Researcher: The target is a CYTH domain-containing protein from an unclassified Streptomyces.

Target sequence: MEIERKFLLAAPPDPGHPVLSAARRVQLEQIYLSVGPAGEERIRHWRCGDTERFFHTLLTPLRPGVRTIDEREIGPEAYARLRRRGDPGRQPVVKERWLFDWRGRLFELDIIREPASRACRILEVQLDKERQQVSLPEFLLIDREVTGHPAFSNADIARG

Starting nanobody, numbered sequentially like the target: QVQLVESGGGSVQAGGSLRLSCAASGSTSSLKAMAWFRQAPGKGREGVAVIGSSTKYADAVKGRFTISQDNAKNTLYLQMNSLKPEDTAMYYCAATFRSQLRNLLTPDFLYLYWGQGTQVTVSS

The predicted pose of the binder on its target:
């Protein structure tokens, strides 16, 4: 079970801030194979420097910000085959993910570039329990929390 | 901030044993998983074993290596038995705050904290 909260940024982050300059930056492509009331099936391509990894994921939503995840690593050939089965109503979501530690928590800042009509910046934090209090990095300008908001799911962003 | 320091590496003959240690210091109470990675000359860095919500091993080391930790001492261990020349590598300790590592094949770039490494050399 994954418990997370999501926050929409109001402005671009300052890449020169010491915490962000030390962040691990990863390129991501996400492609949705099916999306329905029972859940989502997607594939992902992660790239960091010369390292690439490919994953196949089944997501089952339980409630806002809470889901079960069944994820396995796949090879590049399997990724290419599954990519051809992408949901025709959706486009690849292309983003850069910045991973950083702040006050003992992993934050994931997603800079979504594609689809261009849905480009935005979403800060994610994973929690141990649903009612855990979270301090947000003061150096990021937050517009609002979007946890569980349908329009800010990656599956909906993929619609363009 | 977390600092990781490995020790216990060295040279052994094939069939021998070594025990690696990784001392963790700093903000360790927030760590969710710790792992051992290794890198042989001319090869990419590969996952060896992870301990978090569950324990997982690379196929090449199953039955020979045991990962464990002593939370009172903030120390991670790797007991390596029946060592083979193919186990020769630099071994790294790594740690993450990610709460839901579900398999060993989590990419090394998702671990934010790393030690400097300790060399293990297994001769024929």
């Amino acid at each position: 079970m994954e418990i997370e909260r999501k926050f929409l940024l109001a402005a671009p982050p300052d890449p020169g801030h010491p915490v962000l300059s030390a962040a691990r930056r990863v390129q991501l492509e996400q492609i949705y194979l099916s999306v329905g009331p029972a859940g989502e099936e997607r594939i992902r391509h992660w790239r960091c420097g010369d390292t690439e990894r490919f994953f196949h994921t089944l997501l089952t939503p339980l409630r806002p910000g809470v889901r079960t995840i069944d994820e396995r690593e796949i090879g590049p050939e399997a990724y290419a085959r599954l990519r051809r089965r992408g949901d025709p109503g959706r486009q690849p979501v292309v983003k850069e993910r910045w991973l950083f530690d702040w006050r003992g928590r992993l934050f994931e800042l997603d800079i979504i570039r594609e689809p261009a009509s849905r480009a935005c910046r979403i800060l994610e934090v994973q929690l141990d329990k649903e009612r855990q209090q979270v301090s947000l990095p003061e150096f990021l300008l937050i517009d609002r929390e979007v946890t569980g908001h349908p329009a800010f799911s990656n599956a909906d962003i993929a619609r363009g | 901030q977390v600092q990781l320091v490995e020790s216990g590496g060295g040279s052994v003959q094939a069939g021998g044993s070594l025990r690696l240690s990784c001392a963790a210091s700093g903000s360790t109470s927030s760590l969710k998983a710790m792992a051992w990675f290794r890198q042989a000359p001319g090869k990419g860095r590969e996952g060896v074993a992870v301990i978090g919500s569950s324990t997982k091993y690379a196929d090449a080391v199953k039955g020979r290596f045991t990962i464990s930790q002593d939370n009172a001492k903030n120390t991670l261990y790797l007991q390596m038995n029946s060592l083979k020349p193919e186990d020769t590598a630099m071994y790294y300790c790594a740690a993450t705050f990610r709460s839901q590592l579900r398999n060993l094949l989590t990419p090394d770039f998702l671990y934010l904290y790393w030690g400097q490494g300790t060399q293990v050399t297994v001769s024929s």

Modeller: All structures and binding outcomes here are computed, not measured.

Researcher: The first candidate carries p.Leu112Asn in the nanobody's CDR3. Keep or toss, binding-wise?

Modeller: Toss; predicted binding worsens sharply. Leu112 rests against the target's Leu99, Phe100, Asp101 and Leu106, and with asparagine no reliable complex emerges. A polar amide probably suits this largely hydrophobic patch poorly.

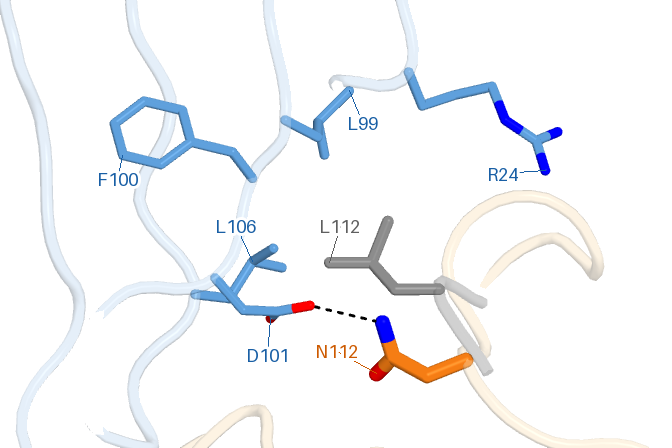
p.Leu112Asn beside target Leu99, Phe100, Asp101 and Leu106, with the old side chain gray, the new one orange and target residues blue. Here and below, any dashes link polar atoms that lie close in one sampled model; a bond that most other predictions lack is treated as absent in the text.

Researcher: Might a candidate with p.Phe97Tyr, p.Ser99Gly, p.Tyr111Arg and p.Tyr113Phe in CDR3 be expected to bind more poorly?

Modeller: Yes, far more poorly, and its placement is uncertain. Phenylalanine lacks the hydroxyl with which Tyr113 presumably hydrogen-bonds to target Asp101. Arg111 also brings positive charge where the backbone bonds to target Arg24. Either could contribute.

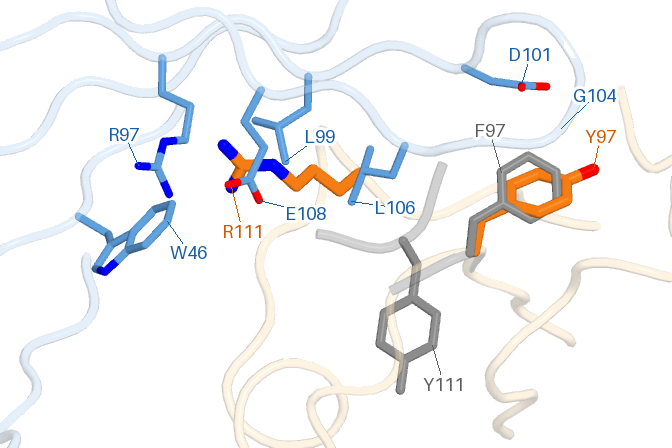
p.Tyr111Arg and p.Phe97Tyr overlaid on the earlier pose, with target Trp46, Arg97, Asp101 and Leu106.

Researcher: With p.Leu105Phe, p.Phe109Arg, p.Leu110Ile and p.Leu112Ile, would you call the result stronger or weaker?

Modeller: Much weaker, by prediction, with no dependable pose. Phe109 in CDR3 lies against target Arg24, Val26, Trp46, Cys48, Thr51 and Arg53. Trading that ring for a charge is a likely problem, though three contacting leucines change too.

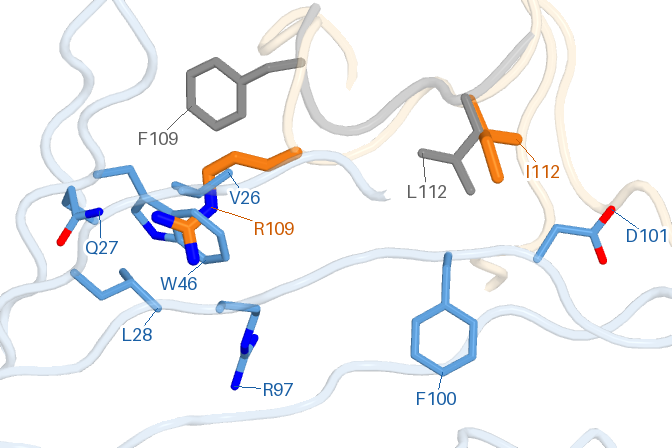
p.Phe109Arg and p.Leu112Ile overlaid on the earlier pose, with target Val26, Trp46, Phe100 and Asp101.

Researcher: Keep or toss p.Ser30Ile and p.Lys32Thr in CDR1, with p.Arg98Gly and p.Leu105Glu?

Modeller: Toss; modelled binding worsens and the pose becomes doubtful. The salt bridges from Lys32 to target Asp128 and from Arg98 to target Glu108 can no longer form. Glutamate also replaces a leucine touching target Glu73, inviting repulsion.

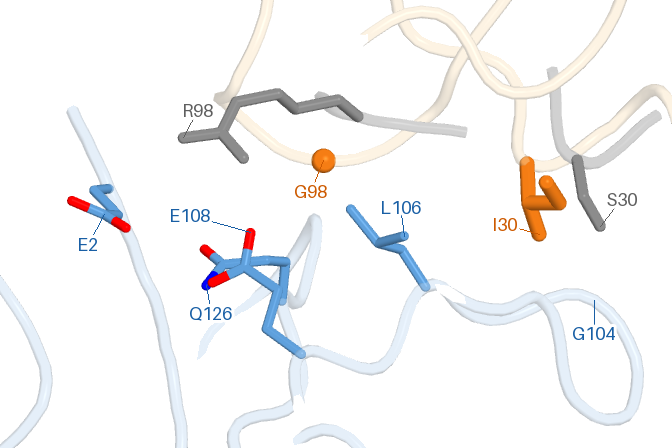
p.Arg98Gly and p.Ser30Ile with target Gly104, Leu106 and Glu108.

Researcher: Might p.Lys32Arg be expected to bind more poorly?

Modeller: No; it should bind far better, and it becomes the working design. Arg32 preserves the salt bridge to target Asp128 and now packs against that residue too, despite nearby target Arg105. The nanobody's Ser99 gains a hydrogen bond to the same aspartate, and both it and Arg98 reach target Gln126, while Pro107 and Leu110 lose contacts. The broad guanidinium group may settle this edge of the interface better than lysine's amine.

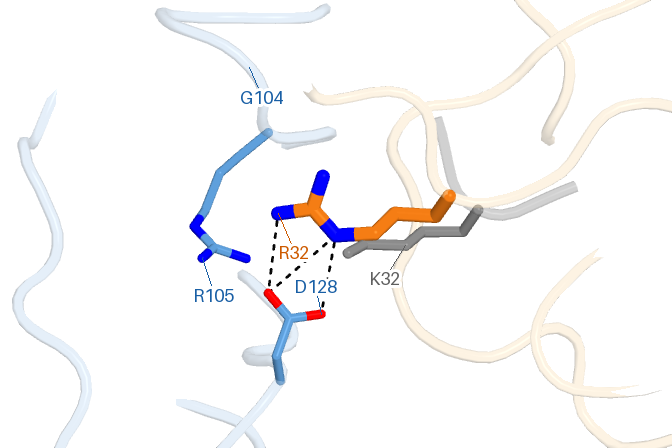
p.Lys32Arg with target Gly104, Arg105 and Asp128.

Researcher: Would p.Phe97Leu, p.Arg102Tyr and p.Pro107His, all in CDR3, make it stronger or weaker?

Modeller: Stronger in the prediction, so all three carry forward. Leu97 keeps phenylalanine's contacts with target Asp101, Gly104, Arg105 and Leu106. Arg102 forms salt bridges with target Glu2 and Glu71 but crowds target Arg42, Arg44 and Arg67; tyrosine gives up both the attraction and the repulsion, retaining contact with target Ile69. Where proline has no lasting contact, His107 meets target Phe55 and hydrogen-bonds to Glu71. Relieved repulsion and that new bond may both help.

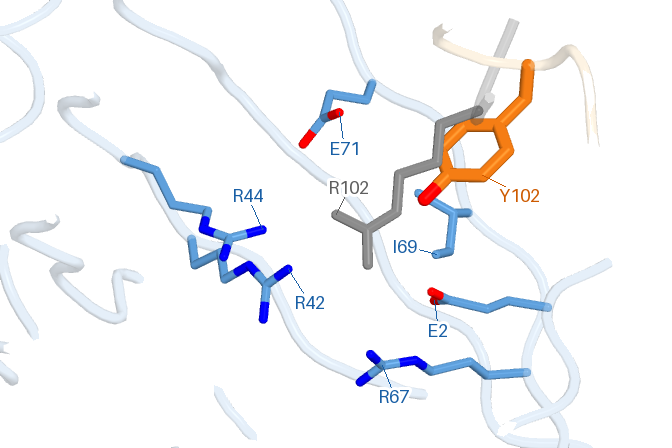
p.Arg102Tyr with target Glu2, Arg42, Arg44, Arg67, Ile69 and Glu71.

Researcher: Now p.Phe109Arg alone. Keep or toss?

Modeller: Toss; computed binding falls steeply, leaving no trustworthy pose. This isolates position 109. Arginine probably cannot replace the ring's fit against target Val26, Trp46 and Cys48, and it puts positive charge near target Arg24 and Arg53.

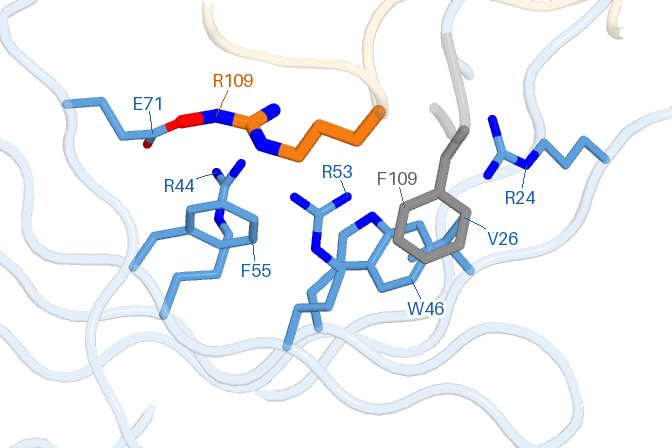
p.Phe109Arg with target Arg24, Val26, Trp46 and Arg53.

Researcher: Might p.Arg98Ser, p.Thr106Asn, p.Asp108Pro and p.Phe109Trp together be expected to bind more poorly?

Modeller: No; they should bind better, and this becomes the working design. Trp109 keeps the backbone hydrogen bond to target Arg24 and most of phenylalanine's contacts, losing target Thr51 but adding packing against Arg24 and Phe55. Asn106 stays on target Phe55 and adds a hydrogen bond to Glu73. These gains may outweigh losing the salt bridges from Arg98 to target Glu2 and Glu108 and from Asp108 to target Arg53, but no single mutation can claim the credit.

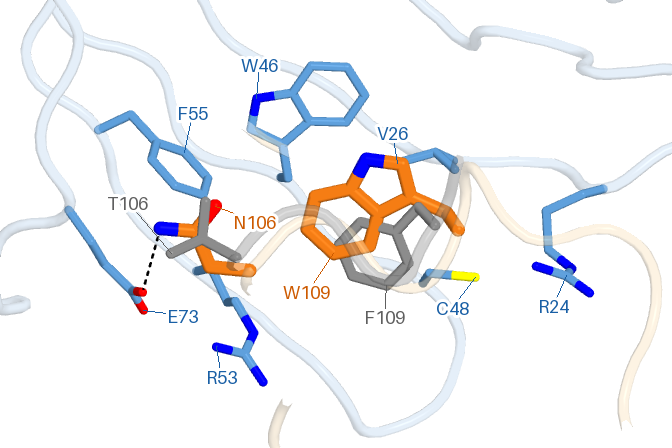
p.Phe109Trp and p.Thr106Asn with target Arg24, Trp46, Phe55 and Glu73.

Researcher: Stronger or weaker with p.Asn106Leu, p.His107Leu, p.Pro108Gln and p.Tyr113Ser?

Modeller: Far weaker, the prediction says. Both leucines still touch target Phe55, but the hydrogen bonds from these positions to target Glu73 and Glu71 disappear, and Ser113 loses hold of target Asp101. New bonds from the Leu106 backbone to target Arg53 and from Asn103 to target Glu71 apparently fail to compensate.

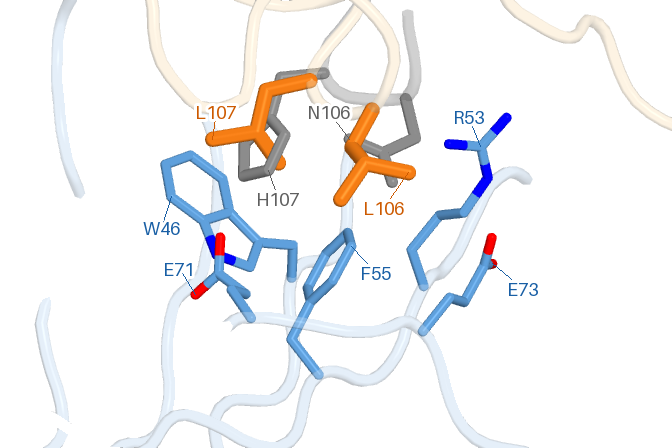
p.Asn106Leu and p.His107Leu with target Trp46, Phe55, Glu71 and Glu73.

Researcher: Keep or toss p.Arg32Asn, p.Tyr102Phe and p.Leu112Val?

Modeller: Toss; predicted binding is much worse. The nanobody shifts, and none of the three new residues holds a lasting contact. The salt bridge to target Asp128 goes, as does Trp109's backbone bond to target Arg24. Losing a charge and shortening a hydrophobic anchor may loosen the whole arrangement.

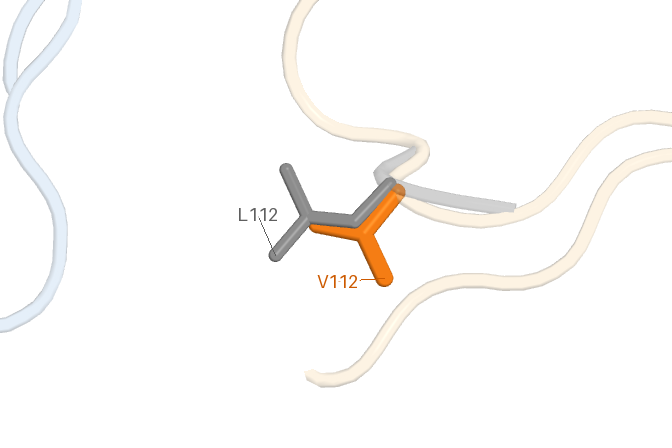
p.Leu112Val with the old binder laid onto the new pose, and no target residue close enough to draw.

Researcher: Might p.Gln100Val, p.Asn106Tyr, p.Leu112His and p.Tyr113Asp be expected to weaken binding?

Modeller: Yes, greatly, with no convincing complex predicted. Gln100 only grazes the target, so the others are likelier causes. His112 brings polarity to the hydrophobic patch, Asp113 would face the target's like-charged Asp101, and Asn106's bond to target Glu73 is at risk.

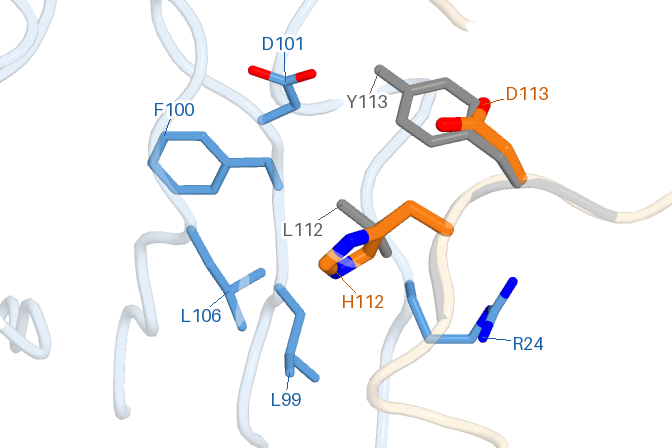
p.Leu112His and p.Tyr113Asp overlaid on the earlier pose, with target Leu99, Phe100, Asp101 and Leu106.

Researcher: Would p.Tyr102Trp, p.His107Phe and p.Tyr113Lys give a stronger or weaker binder?

Modeller: A much weaker one, as modelled. Phe107 retains histidine's packing on target Trp46 and Phe55 but cannot hydrogen-bond to Glu71. Trp102 only brushes target Ile69, and Lys113 makes no lasting contact with target Asp101 despite its opposite charge. Ring packing alone seems insufficient here.

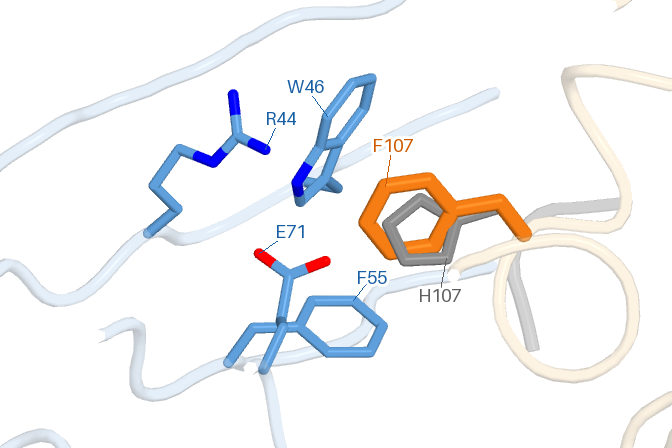
p.His107Phe with target Trp46, Phe55 and Glu71.

Researcher: And p.Arg32Glu, p.Leu110Ile and p.Leu112Glu: keep or toss?

Modeller: Toss; expected binding drops sharply and the placement is unreliable. Glu32 would repel target Asp128, arginine's partner. Glu112 puts charge against target Leu99 and Leu106, next to the acidic Asp101. Leu110 hardly contacts the target, so it probably matters less.

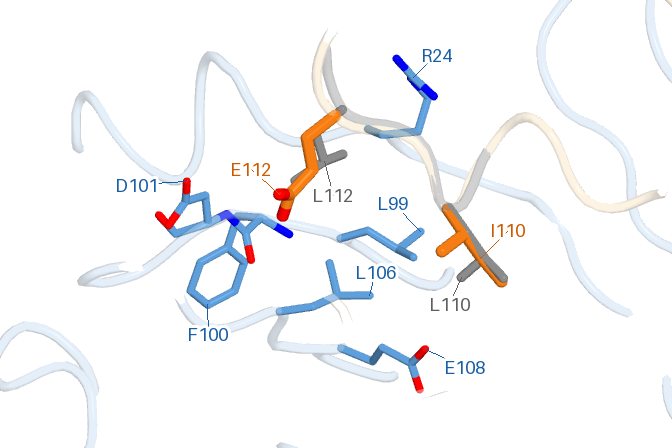
p.Leu112Glu and p.Leu110Ile overlaid on the earlier pose, with target Leu99, Asp101, Leu106 and Glu108.

Researcher: Might p.Thr28Ile in CDR1, with p.Leu97Phe, p.His107Phe and p.Trp109His, be expected to bind more poorly?

Modeller: Yes, far more poorly, without a credible pose. Thr28 has no regular target contact, and Phe97 works in earlier designs. Suspicion falls on the smaller, more polar His109 against target Val26 and Trp46, and on losing His107's bond to target Glu71.

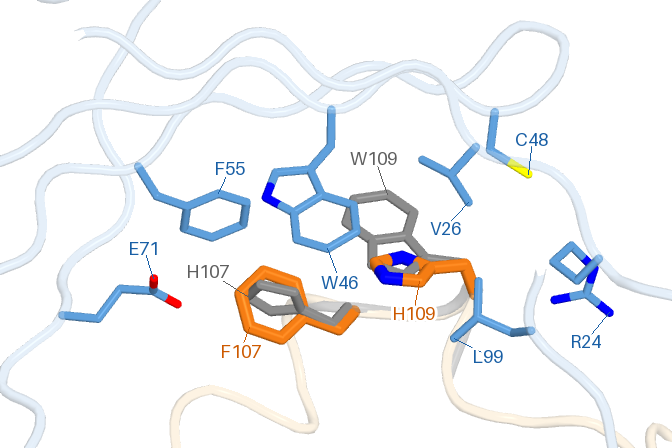
p.Trp109His and p.His107Phe overlaid on the earlier pose, with target Val26, Trp46, Phe55 and Glu71.

Researcher: Stronger or weaker with p.Tyr102Trp, p.Pro108Leu, p.Leu110Arg and p.Tyr113Glu?

Modeller: Far weaker by prediction, with the pose unresolved. Glu113 replaces a hydrogen-bond donor to target Asp101 with a like charge. Pro108 and Leu110 only skim the target, though replacing them could reshape CDR3, and tryptophan may disturb Tyr102's fit against target Ile69 and Glu71.

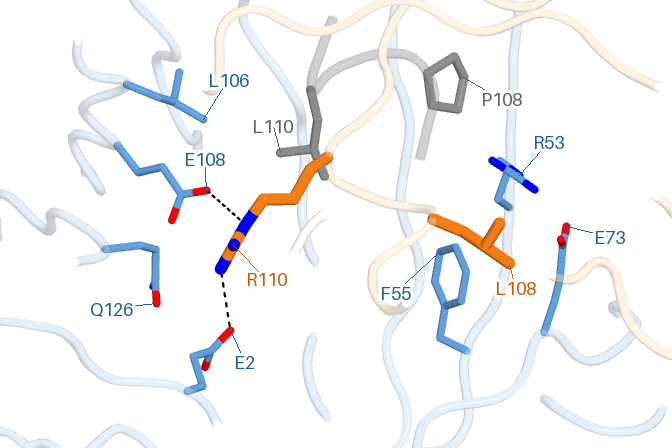
p.Leu110Arg and p.Pro108Leu with target Arg53, Phe55, Leu106 and Glu108.

Researcher: Keep or toss p.Ser98Asn, p.Leu112Phe and p.Tyr113Leu?

Modeller: Toss; computed binding is far worse, and no clear pose remains. Leu113 cannot form tyrosine's hydrogen bond to target Asp101. Phe112 is still hydrophobic, but its ring may not fit leucine's place against target Leu99 and Leu106.

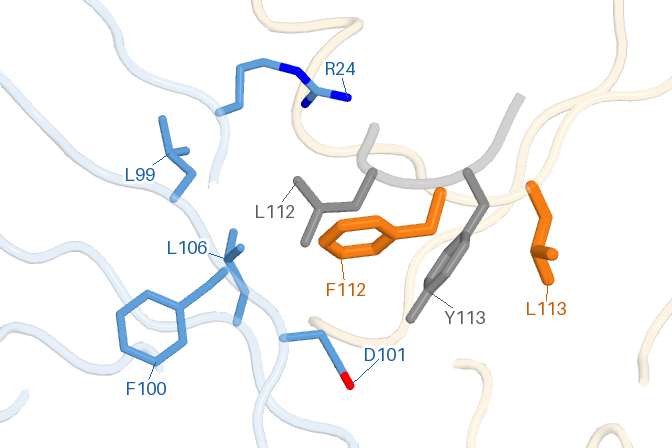
p.Leu112Phe and p.Tyr113Leu with target Leu99, Phe100, Asp101 and Leu106.

Researcher: Might p.Tyr102Pro, p.Asn106Thr, p.Trp109Phe and p.Leu112Val be expected to bind more poorly?

Modeller: Yes, much poorer binding is expected, and the position on the target is unclear. Thr106 and Phe109 are reversions that earlier designs tolerate. Pro102 could bend the loop away from target Ile69, and the shorter Val112 may fall short of the hydrophobic patch.

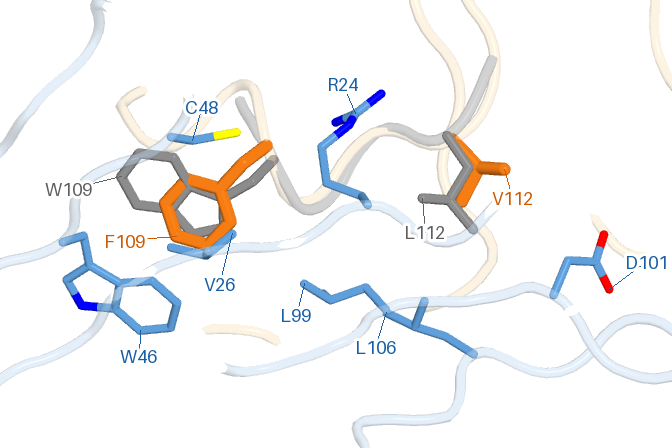
p.Trp109Phe and p.Leu112Val overlaid on the earlier pose, with target Val26, Trp46, Leu99 and Leu106.

Researcher: Would p.His107Thr, p.Trp109Tyr, p.Leu110Val and p.Tyr113Arg make it stronger or weaker?

Modeller: Weaker in the prediction, so the working design stands. Arg113 gains a salt bridge to target Asp101, and Val110 meets target Leu99. However, Thr107 loses target Phe55 and Glu71, while Tyr109, though also reaching target Leu99, gives up Arg53 and Phe55. Those losses seem to outweigh the gains.

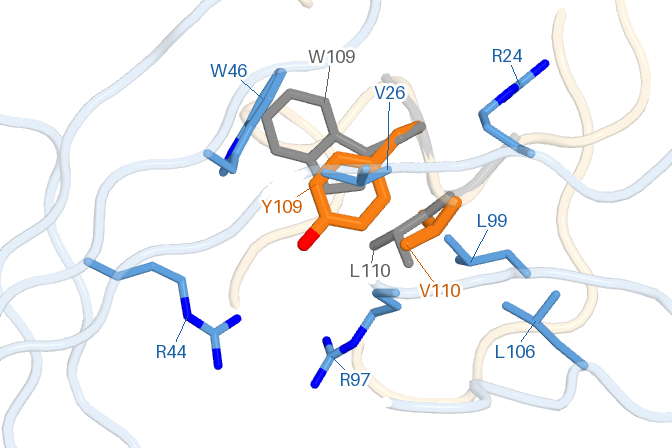
p.Trp109Tyr and p.Leu110Val with target Arg24, Val26, Trp46 and Leu99.

Researcher: Which design is best overall?

Modeller: The one combining p.Lys32Arg, p.Phe97Leu, p.Arg98Ser, p.Arg102Tyr, p.Thr106Asn, p.Pro107His, p.Asp108Pro and p.Phe109Trp. It has a confidently modelled interface and is predicted to bind far better than the starting nanobody.

Final sequence: QVQLVESGGGSVQAGGSLRLSCAASGSTSSLRAMAWFRQAPGKGREGVAVIGSSTKYADAVKGRFTISQDNAKNTLYLQMNSLKPEDTAMYYCAATLSSQLYNLLNHPWLYLYWGQGTQVTVSS

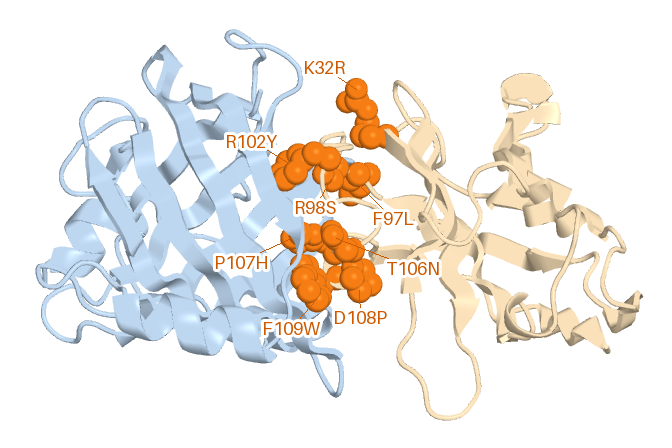
The whole final complex, with the target pale blue, the nanobody pale orange and side chains differing from the start as orange spheres.

Researcher: What does this target want from a binder?

Modeller: The predictions favor two hydrophobic anchors in CDR3: a large aromatic at 109, tryptophan in the best design, against target Val26, Trp46 and Cys48, and leucine at 112 against target Leu99, Phe100 and Leu106. In CDR1, they favor arginine at 32, paired with target Asp128. These three positions have the clearest evidence, since each is also changed alone.

Combined mutations suggest hydrogen-bond donors facing the target's acids: Asn106 for Glu73, His107 for Glu71 and Tyr113 for Asp101. The nanobody's Leu97 and Tyr102 add packing, and its backbone at 109 and 111 bonds to target Arg24.

The predictions argue against arginine at 109 and asparagine at 112. More tentatively, they discourage any other replacement of Leu112 or Tyr113, acids facing target Asp101 or Asp128, and purely hydrophobic side chains at 106 and 107. Salt bridges alone are a poor guide, since predicted binding improves in two candidates that give some up.